A proline in a strand of the target sat at the center of the binding site, with methionines and leucines around it and arginines on its flanks. The target was a DUF3343 domain-containing protein from Dehalobacterium formicoaceticum, possibly just one domain of it, and the binder was a nanobody. All structures and binding outcomes were predictions from modeled interfaces, not measurements.

Target sequence: MTLENSYCVVIACGNTHVAMKVQKILNERGFNVFMMPTLRKIAAGCGLSIRFSSDELSNIQKSVYEMSIEPSLHQFYKVETNMGKYKVSQIG

Starting nanobody: QVQLVESGGGLVQTGGSLRLSCAASGRIDEDYVIGWFRQAPGKEREFVSSIYRGSGITFYANSVKGRFTISRDNAKNTVYLQMNSLKAEDTAVYYCAAFHALSGRYGNAKDVDYWGQGTQVTVSS

The two are predicted to dock like this:
Amino acid sequence: MTLENSYCVVIACGNTHVAMKVQKILNERGFNVFMMPTLRKIAAGCGLSIRFSSDELSNIQKSVYEMSIEPSLHQFYKVETNMGKYKVSQIG
Amino acid sequence: QVQLVESGGGLVQTGGSLRLSCAASGRIDEDYVIGWFRQAPGKEREFVSSIYRGSGITFYANSVKGRFTISRDNAKNTVYLQMNSLKAEDTAVYYCAAFHALSGRYGNAKDVDYWGQGTQVTVSS
């Protein structure tokens, strides 16, 4: 039996400018985040997303909220991986 | 078990064109990114271009934008790199690479799950 210890989170961004701004500011604040293509199961945004570990979720959510970006331009998704398959669910 | 096999390398004059192919044997999930790195003698491998199998979204290094085009043929499980307006500085061994979108970072060779054997591209003046 294989156990999953954590999930990752992605921020689906509404446009490229938002994606670049969010990544830049989060990296500057010491968060470990990565640009990636928006997963096919997430059919929204500009095709760019910011990926990070679930361990940083509450701090990153707070930091992104403080950026005062239009809420419709960033959406948070939980990505759970099990045996090479993954499930996506929106969390914000 | 995935194998990536490059083809299409060769000798070409400055200003010329070449088309590289990367054929994947085995199953690659739609969540993989397939792309190209290149390595000139004495230099580290550098990112060239990639395409996400799931949506077809493409990425390019600044040094090749406008000159190189990446595309895919899902029926043949193949990715192509059309290289136009070739310059001497494009001379390198070109490697096909595949990495999972959820674990990899663009431009980071350490995150690559599968490498091809490489194909030599030489641009003569």

Numbering ran sequentially along each chain, with no antibody scheme. All mutations were in the binder's three variable loops, CDR1 to CDR3, and each trial was built on and compared with the current lead, initially the starting nanobody.

Trial 1 made A101W+L102R in CDR3, where A101 rested on target P37 and L102 lay against target L39, V79 and Y86. Predicted affinity was lower. The variant had no reliable pose, but a charge probably suited leucine's nonpolar patch poorly, and tryptophan may have been too large.

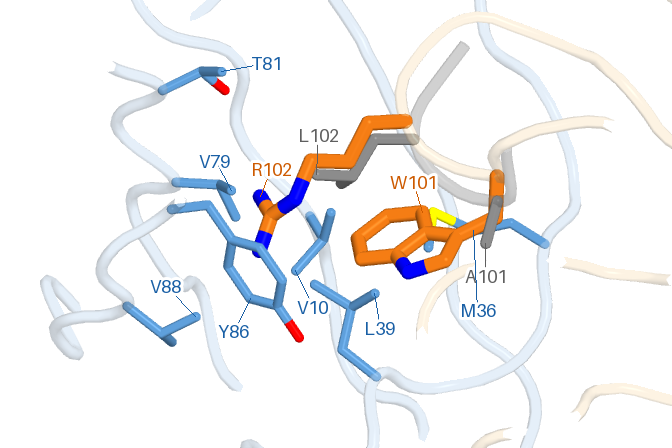
A101W+L102R overlaid on the earlier pose, with old side chains gray, new ones orange and target residues, including L39, V79 and Y86, blue. In every panel, a dashed line is a polar contact in that particular model; the description keeps to bonds found in a majority of the models.

Trial 2 tested E30Q+Y52V+G54Q. In CDR1, E30 formed a salt bridge with target R40; in CDR2, Y52 packed against target P37 and G54 grazed R40. The variant came out behind in the prediction. Its placement was uncertain, leaving the loss of a charge or an aromatic ring as possible causes.

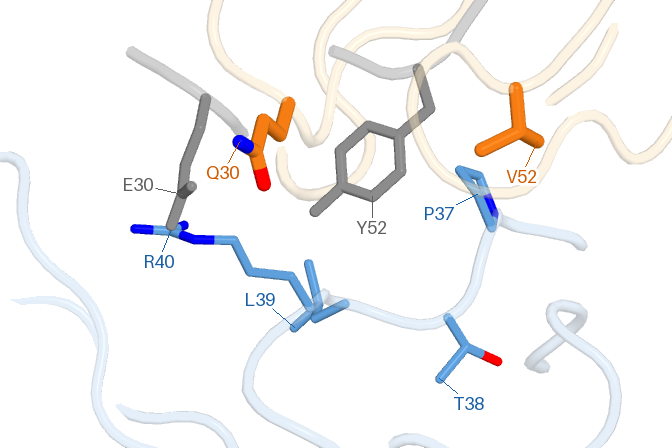
Y52V and E30Q near target P37 and R40.

Trial 3, G54A+L102N+Y106N, changed the glycine near target R40, the leucine in the nonpolar patch and a CDR3 tyrosine on target P37. It was predicted to bind worse. No dependable contacts emerged, though polar asparagine was plausibly a poor substitute for leucine.

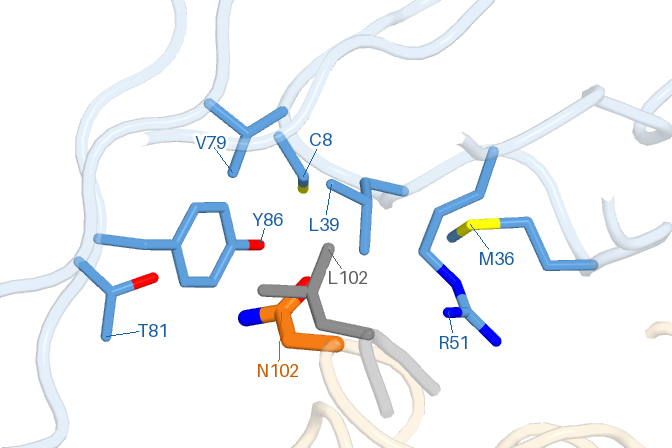
L102N overlaid on the earlier pose, among target L39, V79 and Y86.

Trial 4 replaced two glycines through G54Q+G104E. The first skimmed target R40, and the backbone of the second hydrogen-bonded to target R51. The result was a predicted loss, with no trustworthy pose. Although glutamate can pair with arginine, a side chain at 104 may have strained the loop.

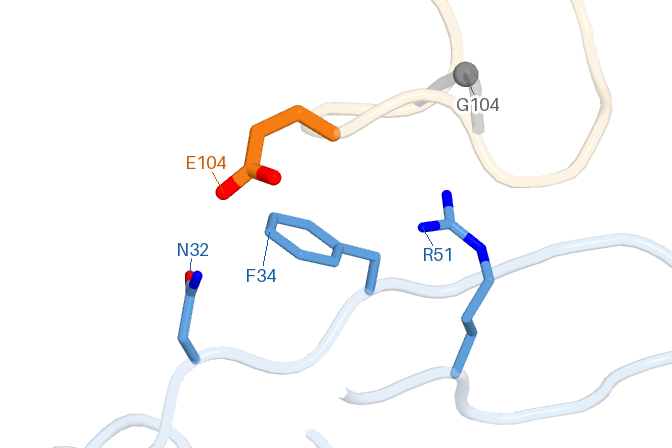
G104E on the earlier pose, beside target F34 and R51.

Trial 5 introduced D29V+V33P+S103F. D29 had no lasting partner, while V33 and S103 only brushed target P37 and R51, respectively. The set was predicted to destabilize the complex. The variant could not be placed reliably, and the sparse original contacts did not explain why.

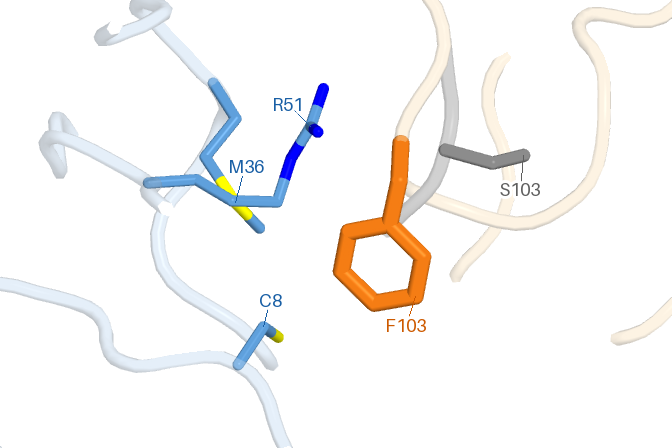
S103F on the earlier pose, near target C8, M36 and R51.

In trial 6, D31S+Y52K+R105Y, the old residues were an aspartate hydrogen-bonded to target Y86, the tyrosine on target P37 and an arginine lying along target F34. Predicted affinity fell. The binding geometry stayed unresolved, but lysine may have covered the proline less well than a flat ring.

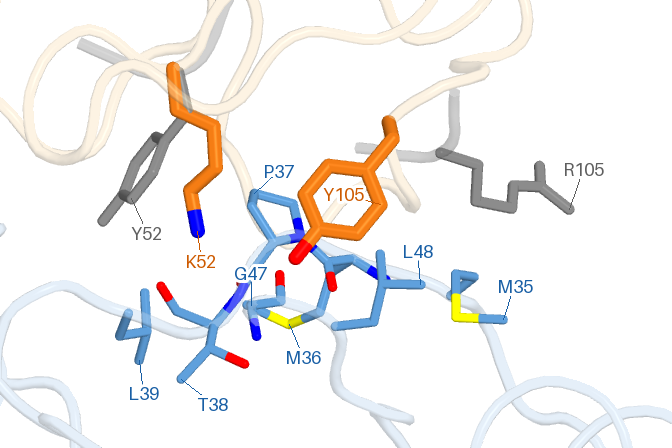
Y52K and R105Y on the earlier pose, with target M35, P37 and L48.

Trial 7, Y52W+A101L, enlarged side chains that both touched target P37. It finished behind the current lead in the prediction. Without a credible pose, crowding around the proline was only a guess.

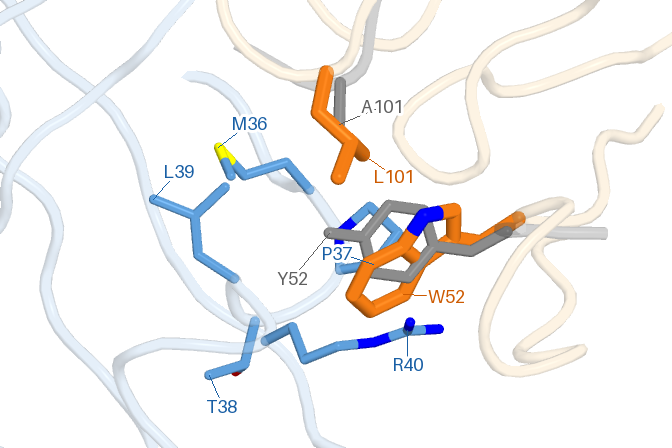
Y52W+A101L around target M36, P37 and L39.

Trial 8 combined D31F+A101Y+L102R, replacing the binder's partners for target Y86, P37 and the nonpolar patch. Binding was predicted to be worse, and no pose was convincing. This resembled trial 1, with bulk at 101 and charge at 102, and phenylalanine also lacked aspartate's hydrogen-bonding group.

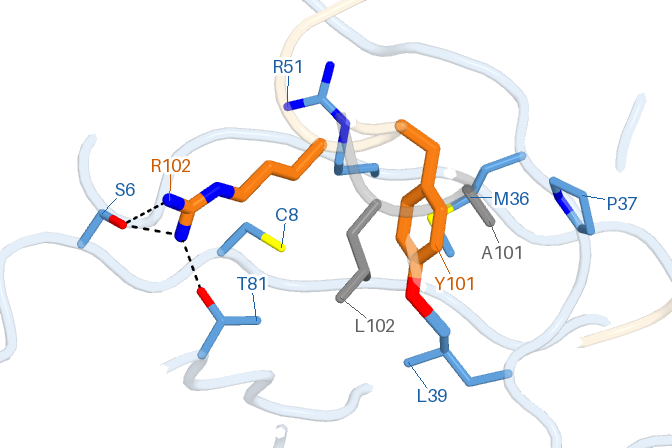
L102R and A101Y near target M36, P37 and L39.

Trial 9 was D29S+D31N+L102P. D29 lacked a steady contact, D31 bonded to target Y86, and L102 supplemented its packing with a backbone hydrogen bond to target R51. A predicted loss followed. The new contacts were uncertain, but proline probably could not reach as far as leucine.

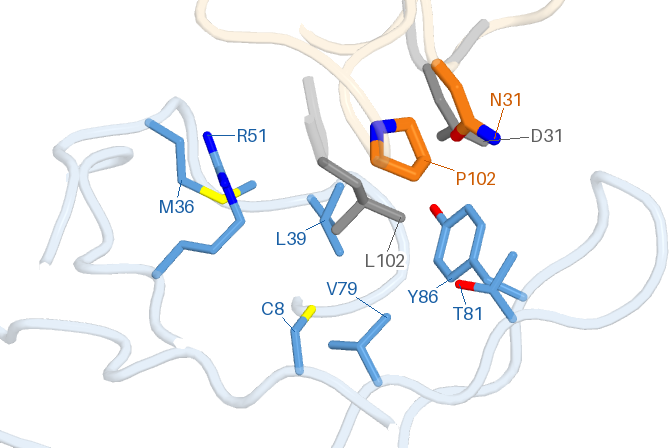
L102P and D31N on the earlier pose, with target L39, R51 and Y86.

Trial 10 made S55R+A101P+R105N. S55 in CDR2 had no regular partner, A101 touched target P37, and R105 lay on target F34. The variant came out ahead in the prediction and became the current lead. R55 reached target T38 and R40 and hydrogen-bonded to the backbone of target I42. P101 covered target M36 and P37, and N105 kept the F34 contact.

Both the P101 backbone and N105 bonded to target R51, while binder L102 lost its own bond there. Binder D31 also gained a salt bridge with target R40. Proline may have steadied CDR3 with little added bulk, and a neutral amide probably suited R51 better than another positive charge, but the contributions could not be separated.

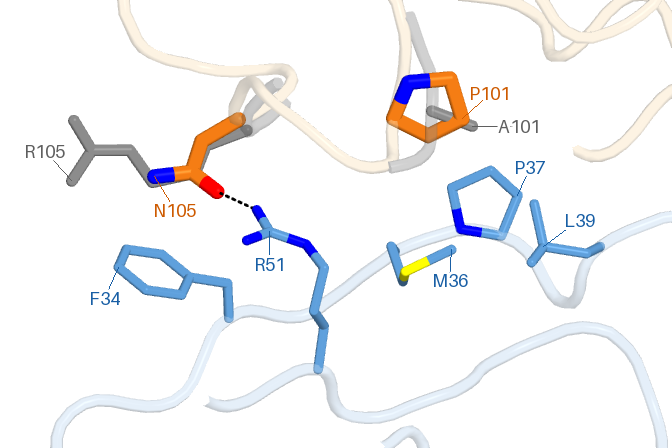
A101P and R105N against target F34, M36, P37 and R51.

Trial 11 applied F59E+P101S+G104F. F59 in CDR2 covered target P37 and L48, P101 sat on target M36 and P37, and the backbones of P101 and G104 bonded to target R51. Predicted affinity was far lower. No reliable pose remained, perhaps because polar groups had replaced nonpolar ones at the center, or because CDR3 had lost its flexible glycine.

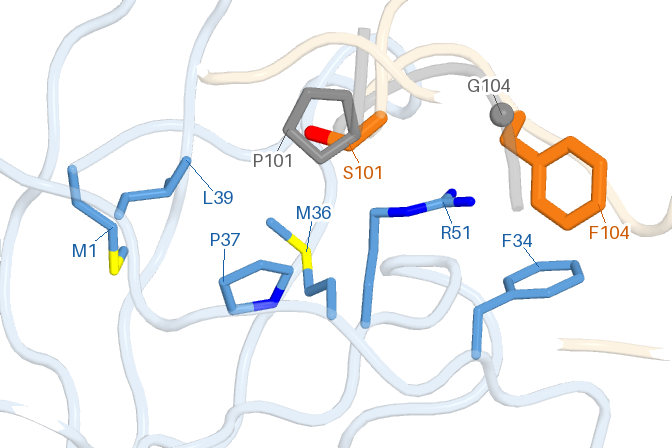
P101S and G104F near target F34, P37 and R51.

Trial 12 tested Y52F+R55S+D113N. Y52 now touched target P37 and L39 and bonded to the backbone of target R40. R55 engaged target T38, R40 and I42, whereas D113 in CDR3 had no steady contact. Predicted binding was about unchanged, and the current lead was kept. The pose shifted, putting F52 against target M35, M36, P37 and L48, while S55 made only glancing contact. New packing may have offset the lost hydrogen bonds.

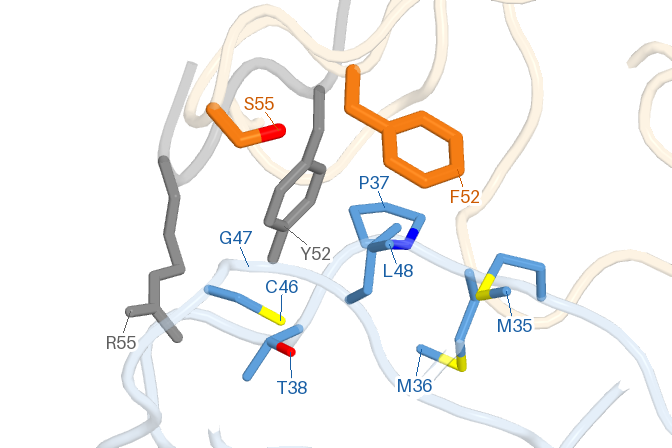
Y52F and R55S with target M35, P37, G47 and L48.

Trial 13, V33F+Y52F+R55T, revisited those CDR2 residues beside target P37 and R40 and changed the CDR1 valine that brushed P37. It was predicted to bind much worse and gave no dependable pose. Since Y52F and the removal of R55 had been tolerated in trial 12, suspicion fell on bulky F33, although T55 could not be excluded.

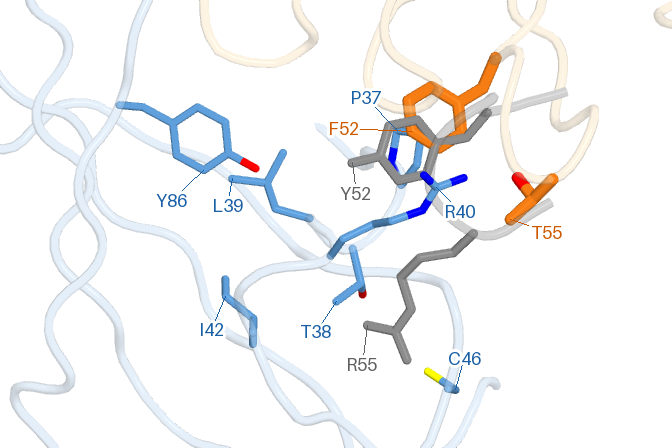
Y52F and R55T near target P37, R40 and I42.

Trial 14 paired E30L+I57T. E30 packed against target R40 and formed a salt bridge with it, and I57 in CDR2 touched target P37 and G47. The pair brought a predicted gain and was carried forward. L30 still leaned on R40 and T57 on P37, so this salt bridge appeared dispensable. Threonine may have suited the nearby target backbone, but the contacts did not explain the gain.

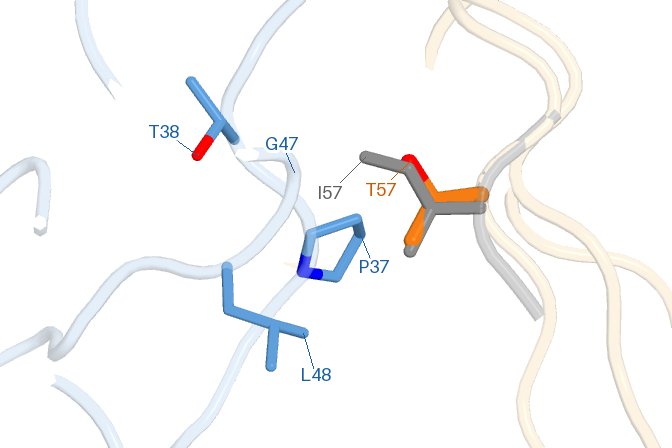
I57T beside target P37, T38, G47 and L48.

Trial 15 made R55N+N105R. R55 lay along target T38 and R40 and bonded to the target backbone at L39 and I42; N105 touched target F34 and bonded to target R51. The pair was predicted to destabilize the complex. N55 made only a bond to the T38 backbone, and R105 kept F34 but lost the R51 bond. Shorter reach at 55 or repulsion at 105 could have been responsible, with the tolerance of serine at 55 pointing tentatively to the latter.

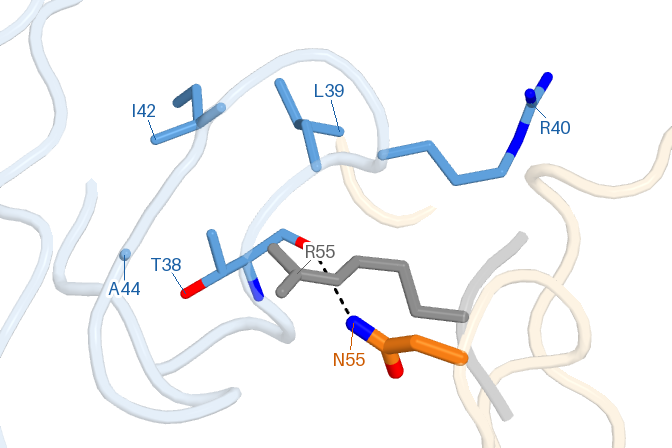
R55N near target T38, L39, R40 and I42.

Trial 16 introduced G54P+Y106T. G54 scarcely reached target R40, and Y106 by then rested on target M35. Predicted affinity was higher, making this the current lead. P54 packed against R40, while T106 had no lasting contact. Proline may have stiffened CDR2 and added surface against the arginine, though neither mutation was tested alone.

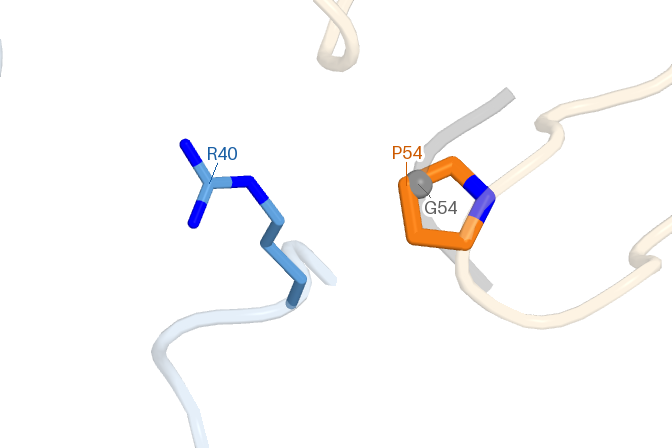
G54P beside target R40.

Trial 17 tested F59H+G104K. F59 spanned target M36, P37 and L48, and G104 lightly touched target R51. The variant came out far behind in the prediction. H59 held no steady contact. K104 gained packing on target F34 and a backbone bond to R51, but binder P101 and N105 lost their R51 bonds. A more polar ring at 59 and a rearranged CDR3 were both plausible causes.

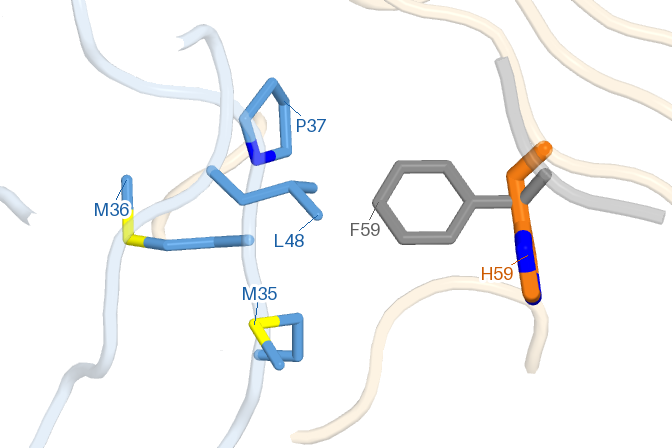
F59H near target M35, M36, P37 and L48.

The best design was that of trial 16, carrying E30L+G54P+S55R+I57T+A101P+R105N+Y106T. It was predicted to bind far better than the start, with moderate confidence in its modeled interface.

Final nanobody: QVQLVESGGGLVQTGGSLRLSCAASGRIDLDYVIGWFRQAPGKEREFVSSIYRPRGTTFYANSVKGRFTISRDNAKNTVYLQMNSLKAEDTAVYYCAAFHPLSGNTGNAKDVDYWGQGTQVTVSS

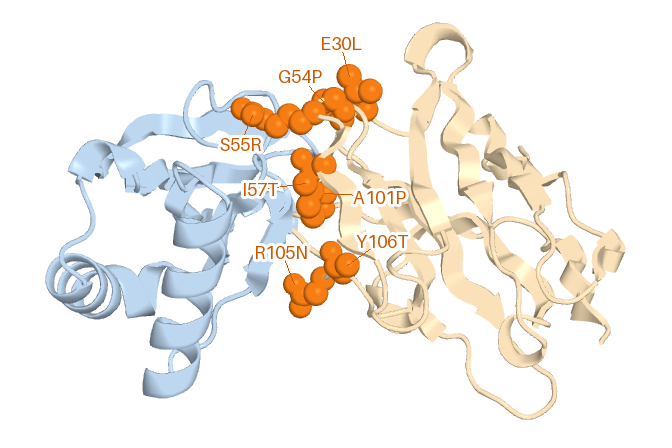
The final complex, with the target pale blue, the binder pale orange and side chains that differ from the start as orange spheres.

The predictions favored a close, largely nonpolar cover over target M36, P37 and L48, built from tyrosine or phenylalanine at binder position 52, phenylalanine at 59, and compact residues such as V33, T57 and P101. Binder L102 stayed against target L39, V79 and Y86. Around this core, the favored design had polar partners: D31 for target R40 and Y86, R55 for the target backbone at I42, and neutral N105 for target R51, with P54 adding packing on R40.

The predictions disfavored variants with bulky residues at binder positions 33 or 101, polar replacements at 59, polar residues or proline at 102, or a side chain in place of G104. Every trial combined mutations, so each of these preferences remained an inference.